Scientist: The site on our target, a response regulator transcription factor from Mucilaginibacter, mixes acidic side chains with hydrophobic ones. How does a binder cover the oily parts without stranding charges away from water? We begin with an 80-residue minibinder.

Target: MAAKILVIEDDKDILDVLEYVLEDAGYDVITAANGSVLVNINAIKPDVILIDEWLGAEKGSQHCKFLKSTTAMRHIPVVMMSAAMDIEHIADECGADAYIKKPFDIDHVTFITGSLLGNTVSNSCLPV

Starting binder: PPPGAEEARVGLEEHKQFLKEIVFNMPWPGSLRAKRYELARILQNTRNLQGQHESGDVSAEEALRRLQELKDEAEAVLAQ

Structure prediction before any mutation:
């Protein structure tokens, strides 16, 4: 079946565009406005998680740290999204697999997501 | 507010809402999938410009110029 993407973003307009773009690319998309959805992660079984850094009172990077510190969940690729100038640093500190700086191009979202799903390579490098 | 700031703010919001209605609240047969995607791209670019203008990264004059380009682009896609 189609790969499943969990998108956590509290701006409804951004969430609507992300959902459309990813569904058009052939993914099953599950959306949420905050991190409370993560209590259901074992039922959702997402193949990629897109998390905005600013979720009201929550920080997406803290959710990312939690996911990456949990053996059962750390294999799930996490993409951080933010307008913050230091998003690359934030992503590195929380262990995110990629980041998308806002403002974003919709093609970049599908490119990053597809790269993580199609090219999710284990620690072994492929021969040149 | 700087000259043209209200015109830019209103114009960006109106164009965003126009595209949202078309992309999300109209039926789209599969044969028009590419057209819908192009309008969604323009919608996101309009939102990007709106945010840049609100943050002060883009002047009102530049926002109005780029907004006209986005409107022209949407009109061209709709005319296809």
């Amino acid at each position: 079946m189609a790969a499943k993407i969990l998108v956590i973003e509290d701006d409804k307009d951004i969430l609507d565009v992300l959902e459309y773009v990813l569904e058009d690319a052939g993914y099953d998309v599950i959306t949420a406005a905050n991190g409370s959805v993560l209590v259901n992660i074992n039922a959702i079984k997402p193949d990629v998680i897109l998390i905005d850094e600013w979720l009201g009172a929550e920080k997406g990077s803290q959710h990312c740290k939690f996911l990456k510190s949990t053996t059962a969940m750390r294999h799930i690729p996490v993409v951080m999204m933010s307008a913050a100038m230091d998003i690359e640093h934030i992503a590195d500190e929380c262990g995110a697999d990629a980041y998308i700086k806002k403002p974003f191009d919709i093609d970049h979202v599908t490119f990053i997501t597809g790269s993580l799903l199609g090219n999710t390579v284990s620690n072994s490098c492929l021969p040149v | 507010p700087p000259p043209g700031a209200e015109e830019a703010r209103v114009g960006l919001e109106e164009h965003k809402q126009f595209l949202k209605e078309i992309v999300f609240n109209m039926p789209w047969p599969g044969s028009l999938r590419a057209k819908r995607y192009e309008l969604a791209r323009i919608l996101q670019n309009t939102r990007n410009l709106q945010g840049q203008h609100e943050s002060g990264d883009v002047s009102a004059e530049e926002a109005l110029r780029r907004l006209q380009e986005l409107k022209d682009e949407a009109e061209a896609v709709l005319a296809q």

Colleague: All structures and binding effects here are computed estimates, untested by experiment. Each trial is compared with the template, meaning the best design so far.

Scientist: The binder's Ala40, on its second helix, packs against the target's Tyr20. Does binding rise after A40E?

Colleague: No, predicted binding falls sharply, and no reliable pose emerges. Glutamate probably brings too much bulk and charge to a close contact with the ring.

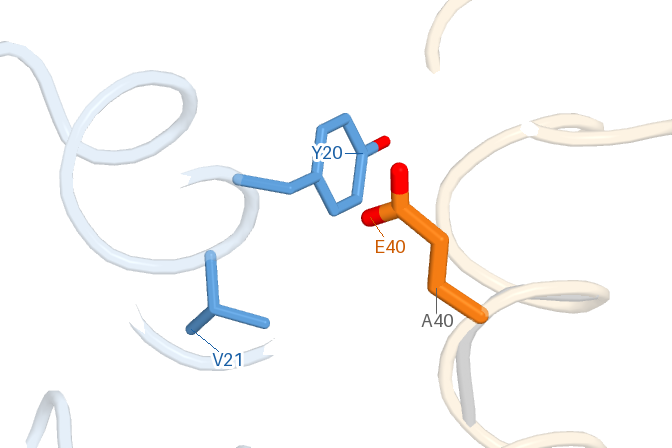
A40E overlaid on the template's pose near the target's Tyr20 and Val21, with the old side chain gray, the new one orange and target residues blue. Here and below, any dashes link polar atoms that lie close in one sampled model; only those that persist from model to model count as bonds in the text.

Scientist: Phe24, on the binder's first helix, lies against the target's Asp16, Val17 and Tyr20. Would F24W bind any differently?

Colleague: Yes, far more weakly in the prediction. The complex becomes uncertain, perhaps because tryptophan's double ring is too large here.

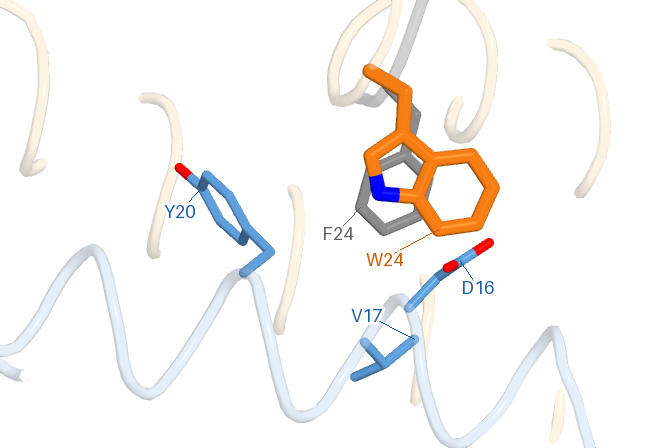
F24W beside the target's Asp16, Val17 and Tyr20.

Scientist: The binder's Arg33, in helix two, forms a salt bridge with the target's Asp24 and hydrogen-bonds to its backbone. Is R33S likely to strengthen binding?

Colleague: No, it is expected to weaken it greatly. There is no dependable pose, but serine presumably lacks the reach and charge to hold that aspartate.

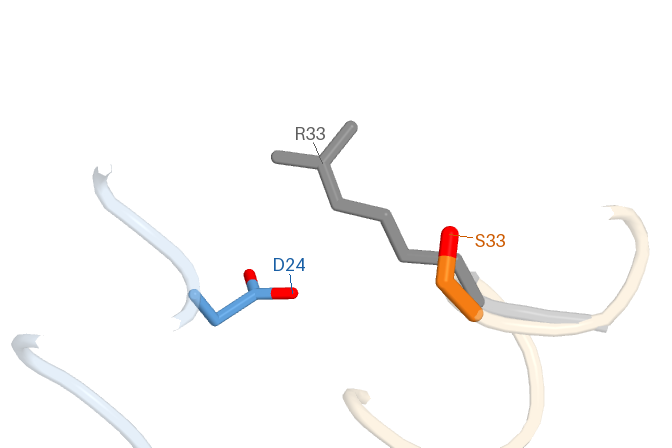
R33S overlaid on the template's pose near the target's Asp24.

Scientist: Further along that helix, Arg36 rests on the target's Tyr20. Would R36T count as affinity maturation?

Colleague: No, predicted affinity erodes badly, and the binder's placement is unclear. Arginine can lay its long, charged side chain across an aromatic ring, which threonine probably cannot imitate.

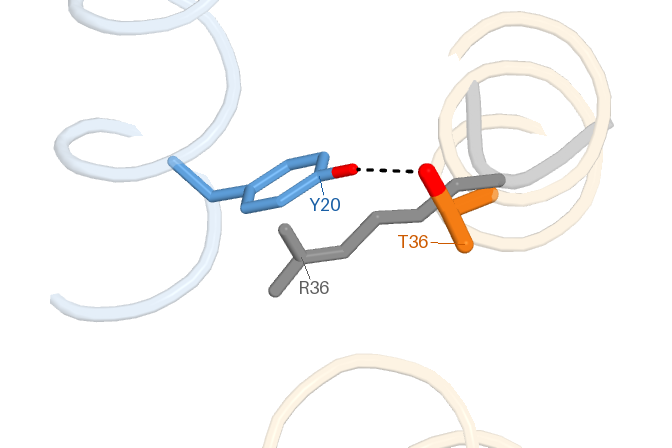
R36T beside the target's Tyr20.

Scientist: Rate R36S, at the same Tyr20 contact: helps, hurts or neutral?

Colleague: It hurts considerably in the model, again without a settled pose. Serine likewise seems to offer too little.

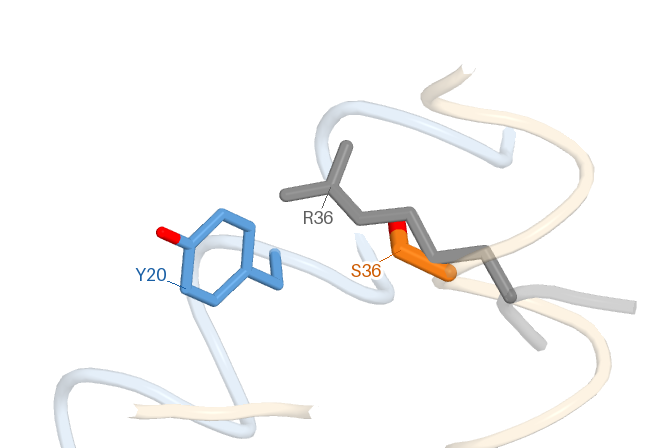
R36S beside the target's Tyr20.

Scientist: The binder's Asn48, also in helix two, touches Pro103 and hydrogen-bonds to the backbone of Phe104 in a target loop. Briefly, what should N48F do?

Colleague: It is expected to enhance binding greatly, and it joins the template. The ring packs along the target's Lys102, Pro103 and Phe104, apparently outweighing the lost hydrogen bond. Elsewhere, the binder's Arg41 gains a salt bridge to Asp105, its Gln44 reaches Ile14, and its Lys16 packs on Asp13.

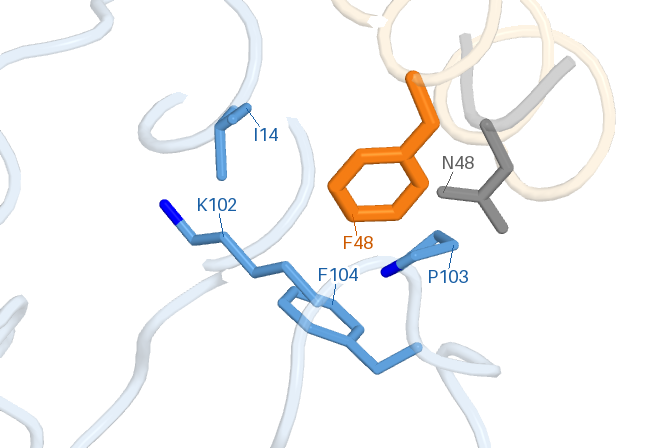
N48F with the target's Ile14, Lys102, Pro103 and Phe104.

Scientist: Lys20, in the binder's first helix, packs against the target's Asp13 and pairs with its charge. Does K20R raise binding?

Colleague: No, predicted binding falls. Arginine forms salt bridges to Asp13 and Asp16 but approaches the target's positive Lys12. The binder's Tyr37 also shifts from Val21 and Asp107 toward Tyr20 and Asp24. Repulsion and rearrangement may cancel the benefit of the added bridge, and more.

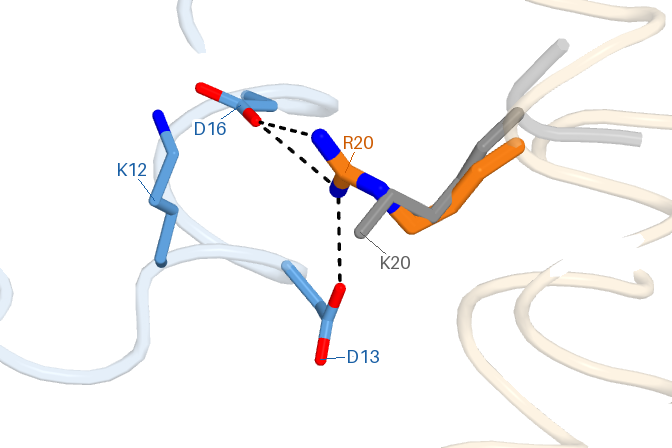
K20R with the target's Lys12, Asp13 and Asp16.

Scientist: Our Phe48 now covers the target's Lys102, Pro103 and Phe104. Would F48M change binding?

Colleague: Yes, it is modelled as much weaker, with no trustworthy pose. Methionine is hydrophobic, but its flexible chain probably cannot replace a broad, rigid ring.

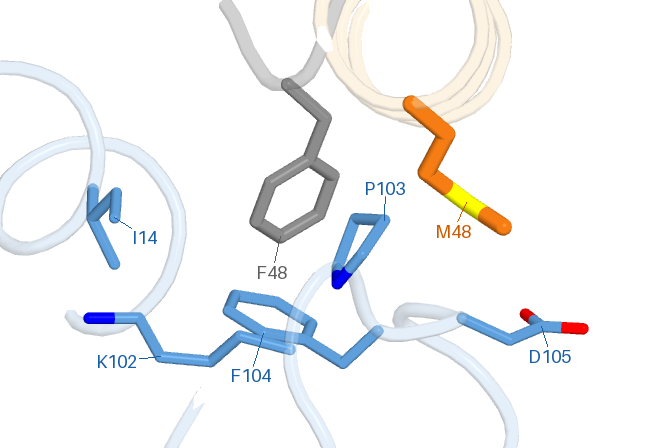
F48M near the target's Ile14 and its loop from Lys102 to Asp105.

Scientist: Next door, the binder's Arg47 makes salt bridges to the target's Asp11 and Asp13, and packs on the latter. Is R47I likely to strengthen binding?

Colleague: Yes, the prediction improves, and the mutation is kept. Isoleucine packs on Asp13 and Ile14, while the binder's Gln44 lets go of Ile14. Nonpolar packing seems worth more here than the salt bridges, which must compete with water.

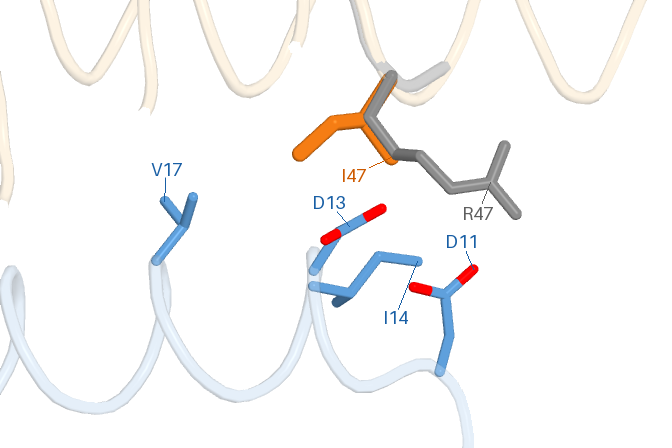
R47I with the target's Asp11, Asp13, Ile14 and Val17.

Scientist: Back to the binder's Arg36, lying on the target's Tyr20. Would R36W mature affinity?

Colleague: No, computed affinity drops steeply, and no convincing complex forms. Size alone apparently cannot substitute for arginine.

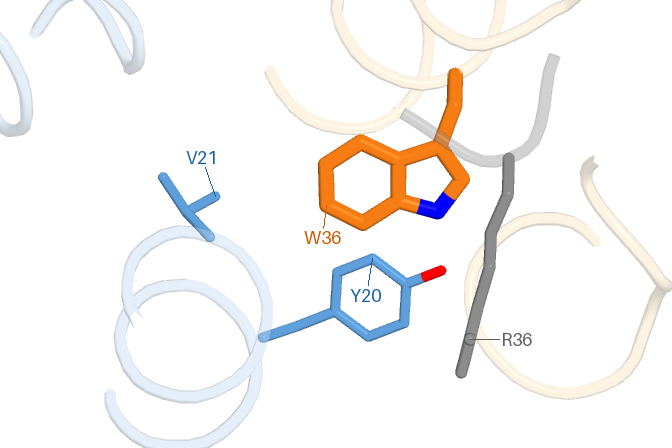
R36W near the target's Tyr20 and Val21.

Scientist: How would you rate R36L at that Tyr20 contact?

Colleague: It hurts a great deal in the prediction. Leucine still touches Tyr20, and the binder's Gln44 gains a hydrogen bond to Phe104's backbone. But our Ala40 leaves Tyr20, Tyr37 loses its bond to Asp107, and Arg41 its bridge to Asp105. Since all these replacements remove a positive charge, arginine's charge and shape may help seat the helix.

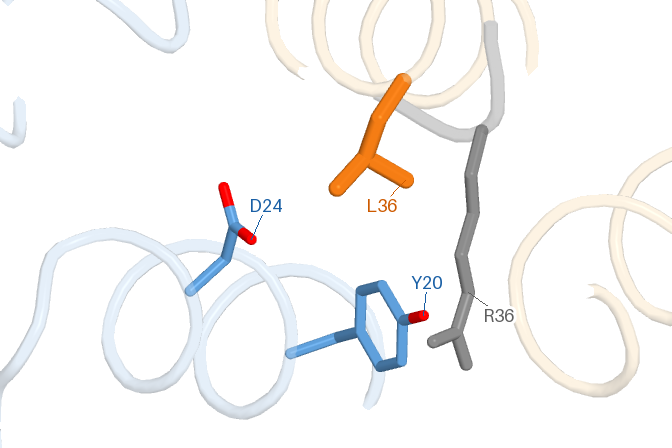
R36L with the target's Tyr20 and Asp24.

Scientist: The binder's Gln44, in helix two, sits against the target's Val17, Phe104 and Ile106. In short, what is expected of Q44L?

Colleague: Enhanced binding is predicted, so it enters the template. Leucine touches the same residues. They are all hydrophobic, so the gain plausibly comes from no longer burying a polar amide among them.

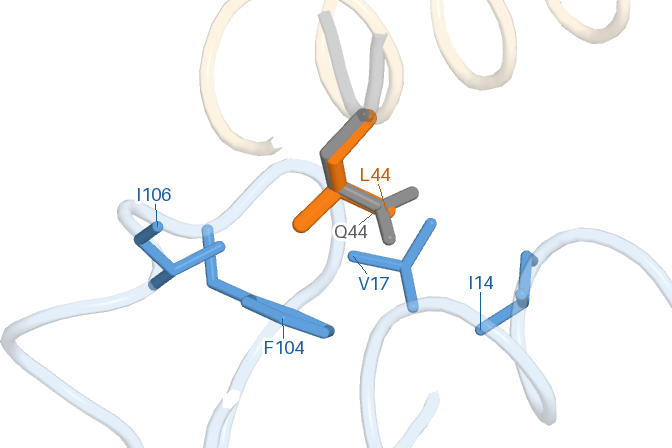
Q44L with the target's Ile14, Val17, Phe104 and Ile106.

Scientist: Our Ala40 still packs on the target's Tyr20. Does binding go up with A40R?

Colleague: No, it falls a long way in the model. Arginine makes a salt bridge to the target's Asp24, but the binder's Arg33 loses its backbone bond there, and its Tyr37 leaves Val21. With both charges faring poorly, this position probably needs to stay small.

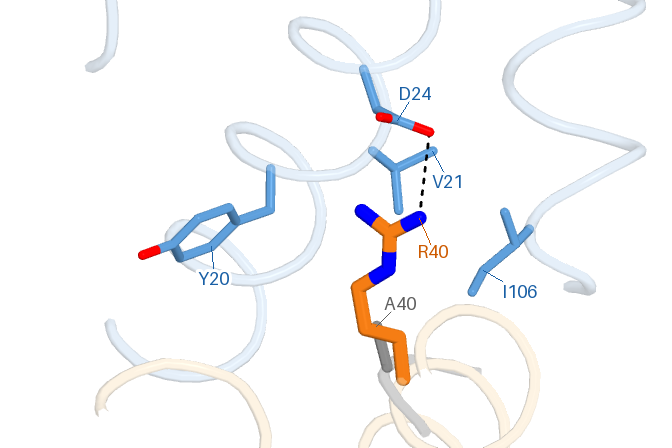
A40R with the target's Tyr20, Val21, Asp24 and Ile106.

Scientist: The binder's Tyr37, in helix two, packs on the target's Val21 and Ile106, hydrogen-bonds to Asp107, and has a backbone hydrogen bond with Tyr20. Would Y37N bind differently?

Colleague: Yes, much more weakly by prediction. Asparagine only grazes Ile106 and Asp107, and our Ala40 loses Tyr20, although our Val23 picks it up. It seems too short to provide tyrosine's combination of packing and hydrogen bonding.

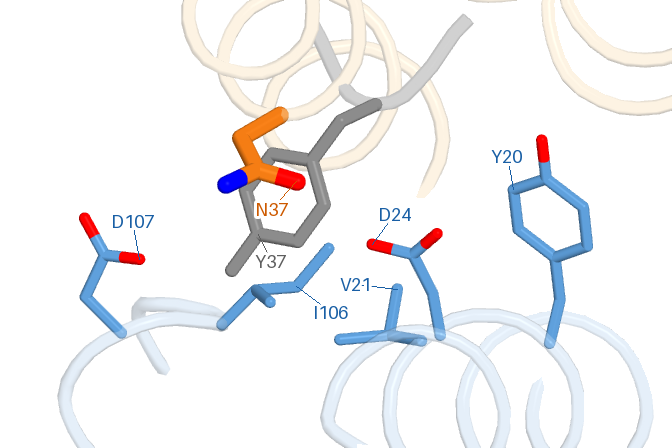
Y37N with the target's Tyr20, Val21, Asp24, Ile106 and Asp107.

Scientist: In this template, our Phe24 touches the target's Asp16 and Val17. Is F24H likely to strengthen binding?

Colleague: No, it is predicted to be about neutral, so phenylalanine stays. Histidine keeps only the Asp16 contact, suggesting that packing on Val17 from here is dispensable.

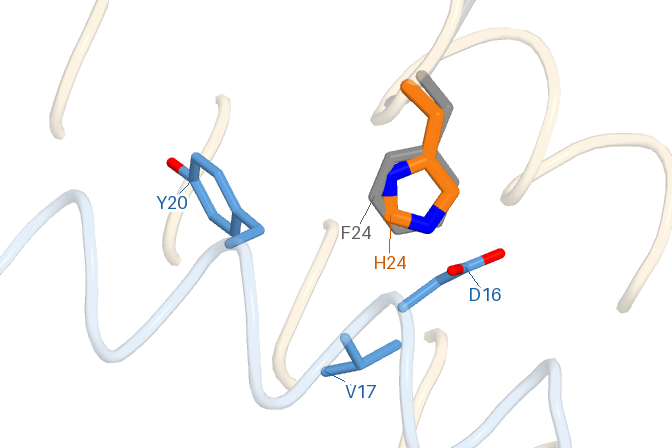
F24H beside the target's Asp16, Val17 and Tyr20.

Scientist: Gly30, in a binder loop, has no lasting contact with the target. Would G30P mature affinity?

Colleague: No, predicted affinity stays flat, and the template is unchanged. Proline makes no lasting contact either, and any stiffening of the loop brings no evident benefit.

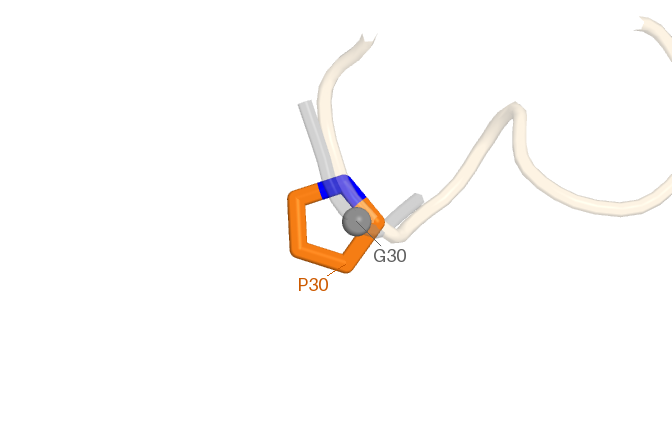
G30P, with no target residue near enough to draw.

Scientist: Rate F24Y, where our phenylalanine meets the target's Asp16 and Val17.

Colleague: Neutral in the model, so it is not adopted. Tyrosine packs on Asp16 and hydrogen-bonds to the backbone of both residues, while our Lys20 stops packing on Asp13. Single rings seem interchangeable here, though tryptophan's result comes from an earlier template.

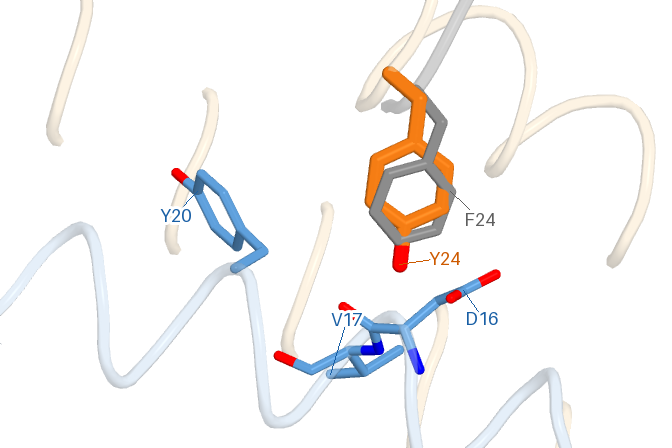
F24Y beside the target's Asp16, Val17 and Tyr20.

Scientist: Our Phe48 spans the target's Lys102, Pro103 and Phe104. What is the short answer on F48V?

Colleague: It is expected to diminish binding greatly. Valine reaches only Pro103. Together with methionine, that suggests this loop favors an aromatic face over hydrophobicity alone.

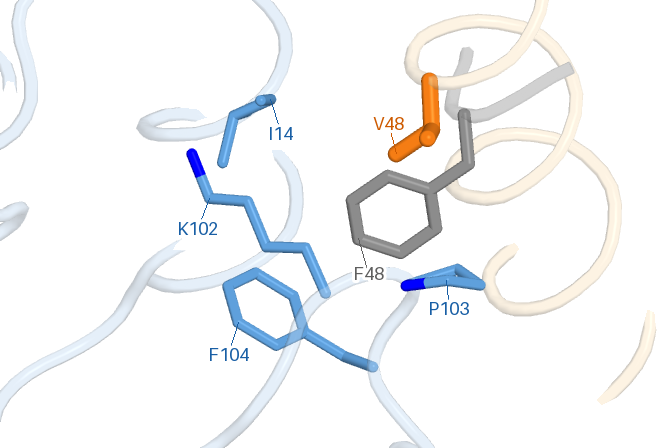
F48V with the target's Ile14, Lys102, Pro103 and Phe104.

Scientist: Our Tyr37 contacts the target's Tyr20, Val21, Ile106 and Asp107. Does binding rise after Y37D?

Colleague: No, predicted binding drops heavily. Aspartate gives up the packing and puts a negative charge near Asp107. The binder's Arg36 gains bonds to Tyr20 and Asp24, but its Ala40 loses Tyr20. As with asparagine, the missing ring probably matters, and repulsion may add to the cost.

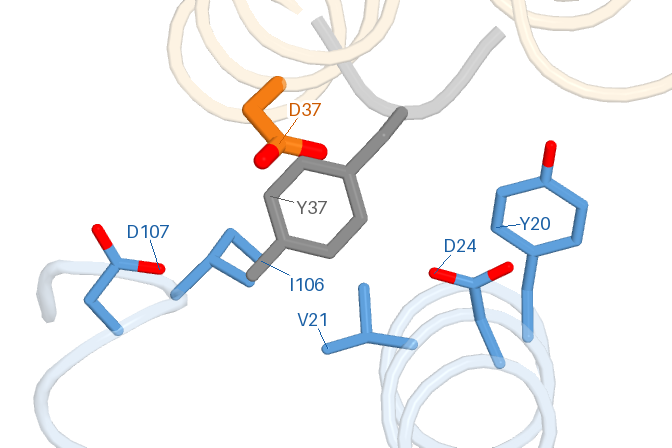
Y37D with the target's Tyr20, Val21, Asp24, Ile106 and Asp107.

Scientist: Which design comes out best overall?

Colleague: The one carrying Q44L+R47I+N48F. It has a confidently modelled interface and is predicted to bind far better than the start.

Final binder: PPPGAEEARVGLEEHKQFLKEIVFNMPWPGSLRAKRYELARILLNTIFLQGQHESGDVSAEEALRRLQELKDEAEAVLAQ

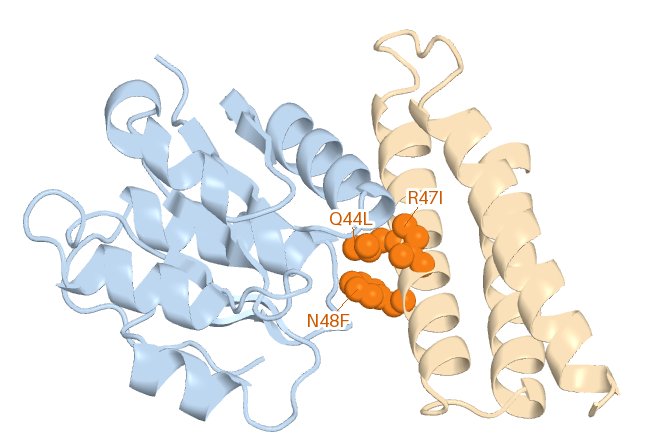
The final complex, with the target pale blue, the binder pale orange and the side chains changed from the start as orange spheres.

Scientist: So what does this target want from a binder?

Colleague: The predictions favor a hydrophobic cluster on the binder's second helix: Leu44 against the target's Val17, Phe104 and Ile106, Ile47 against Ile14, and aromatic Phe48 along the loop from Lys102 to Phe104. Earlier on that helix, they favor small Ala40 and long, positive Arg36 at the target's Tyr20, with Tyr37's ring and hydroxyl spanning Val21, Ile106 and Asp107.

Positive side chains meet the surrounding acids: the binder's Arg33 at Asp24, and Lys20, preferred to arginine, at Asp13. Its Lys16 and Arg41 also form salt bridges, and Leu43 packs on Val17, though no trial tests them. Binder position 24 tolerates each single ring tried.

The predictions argue against long, charged residues at binder position 40, tryptophan at 24, replacing Arg33 or Arg36, losing the rings at 37 and 48, and placing like charges together. An added salt bridge is no assurance of improvement on this surface, where the modelled gains all come from matching nonpolar side chains to nonpolar patches.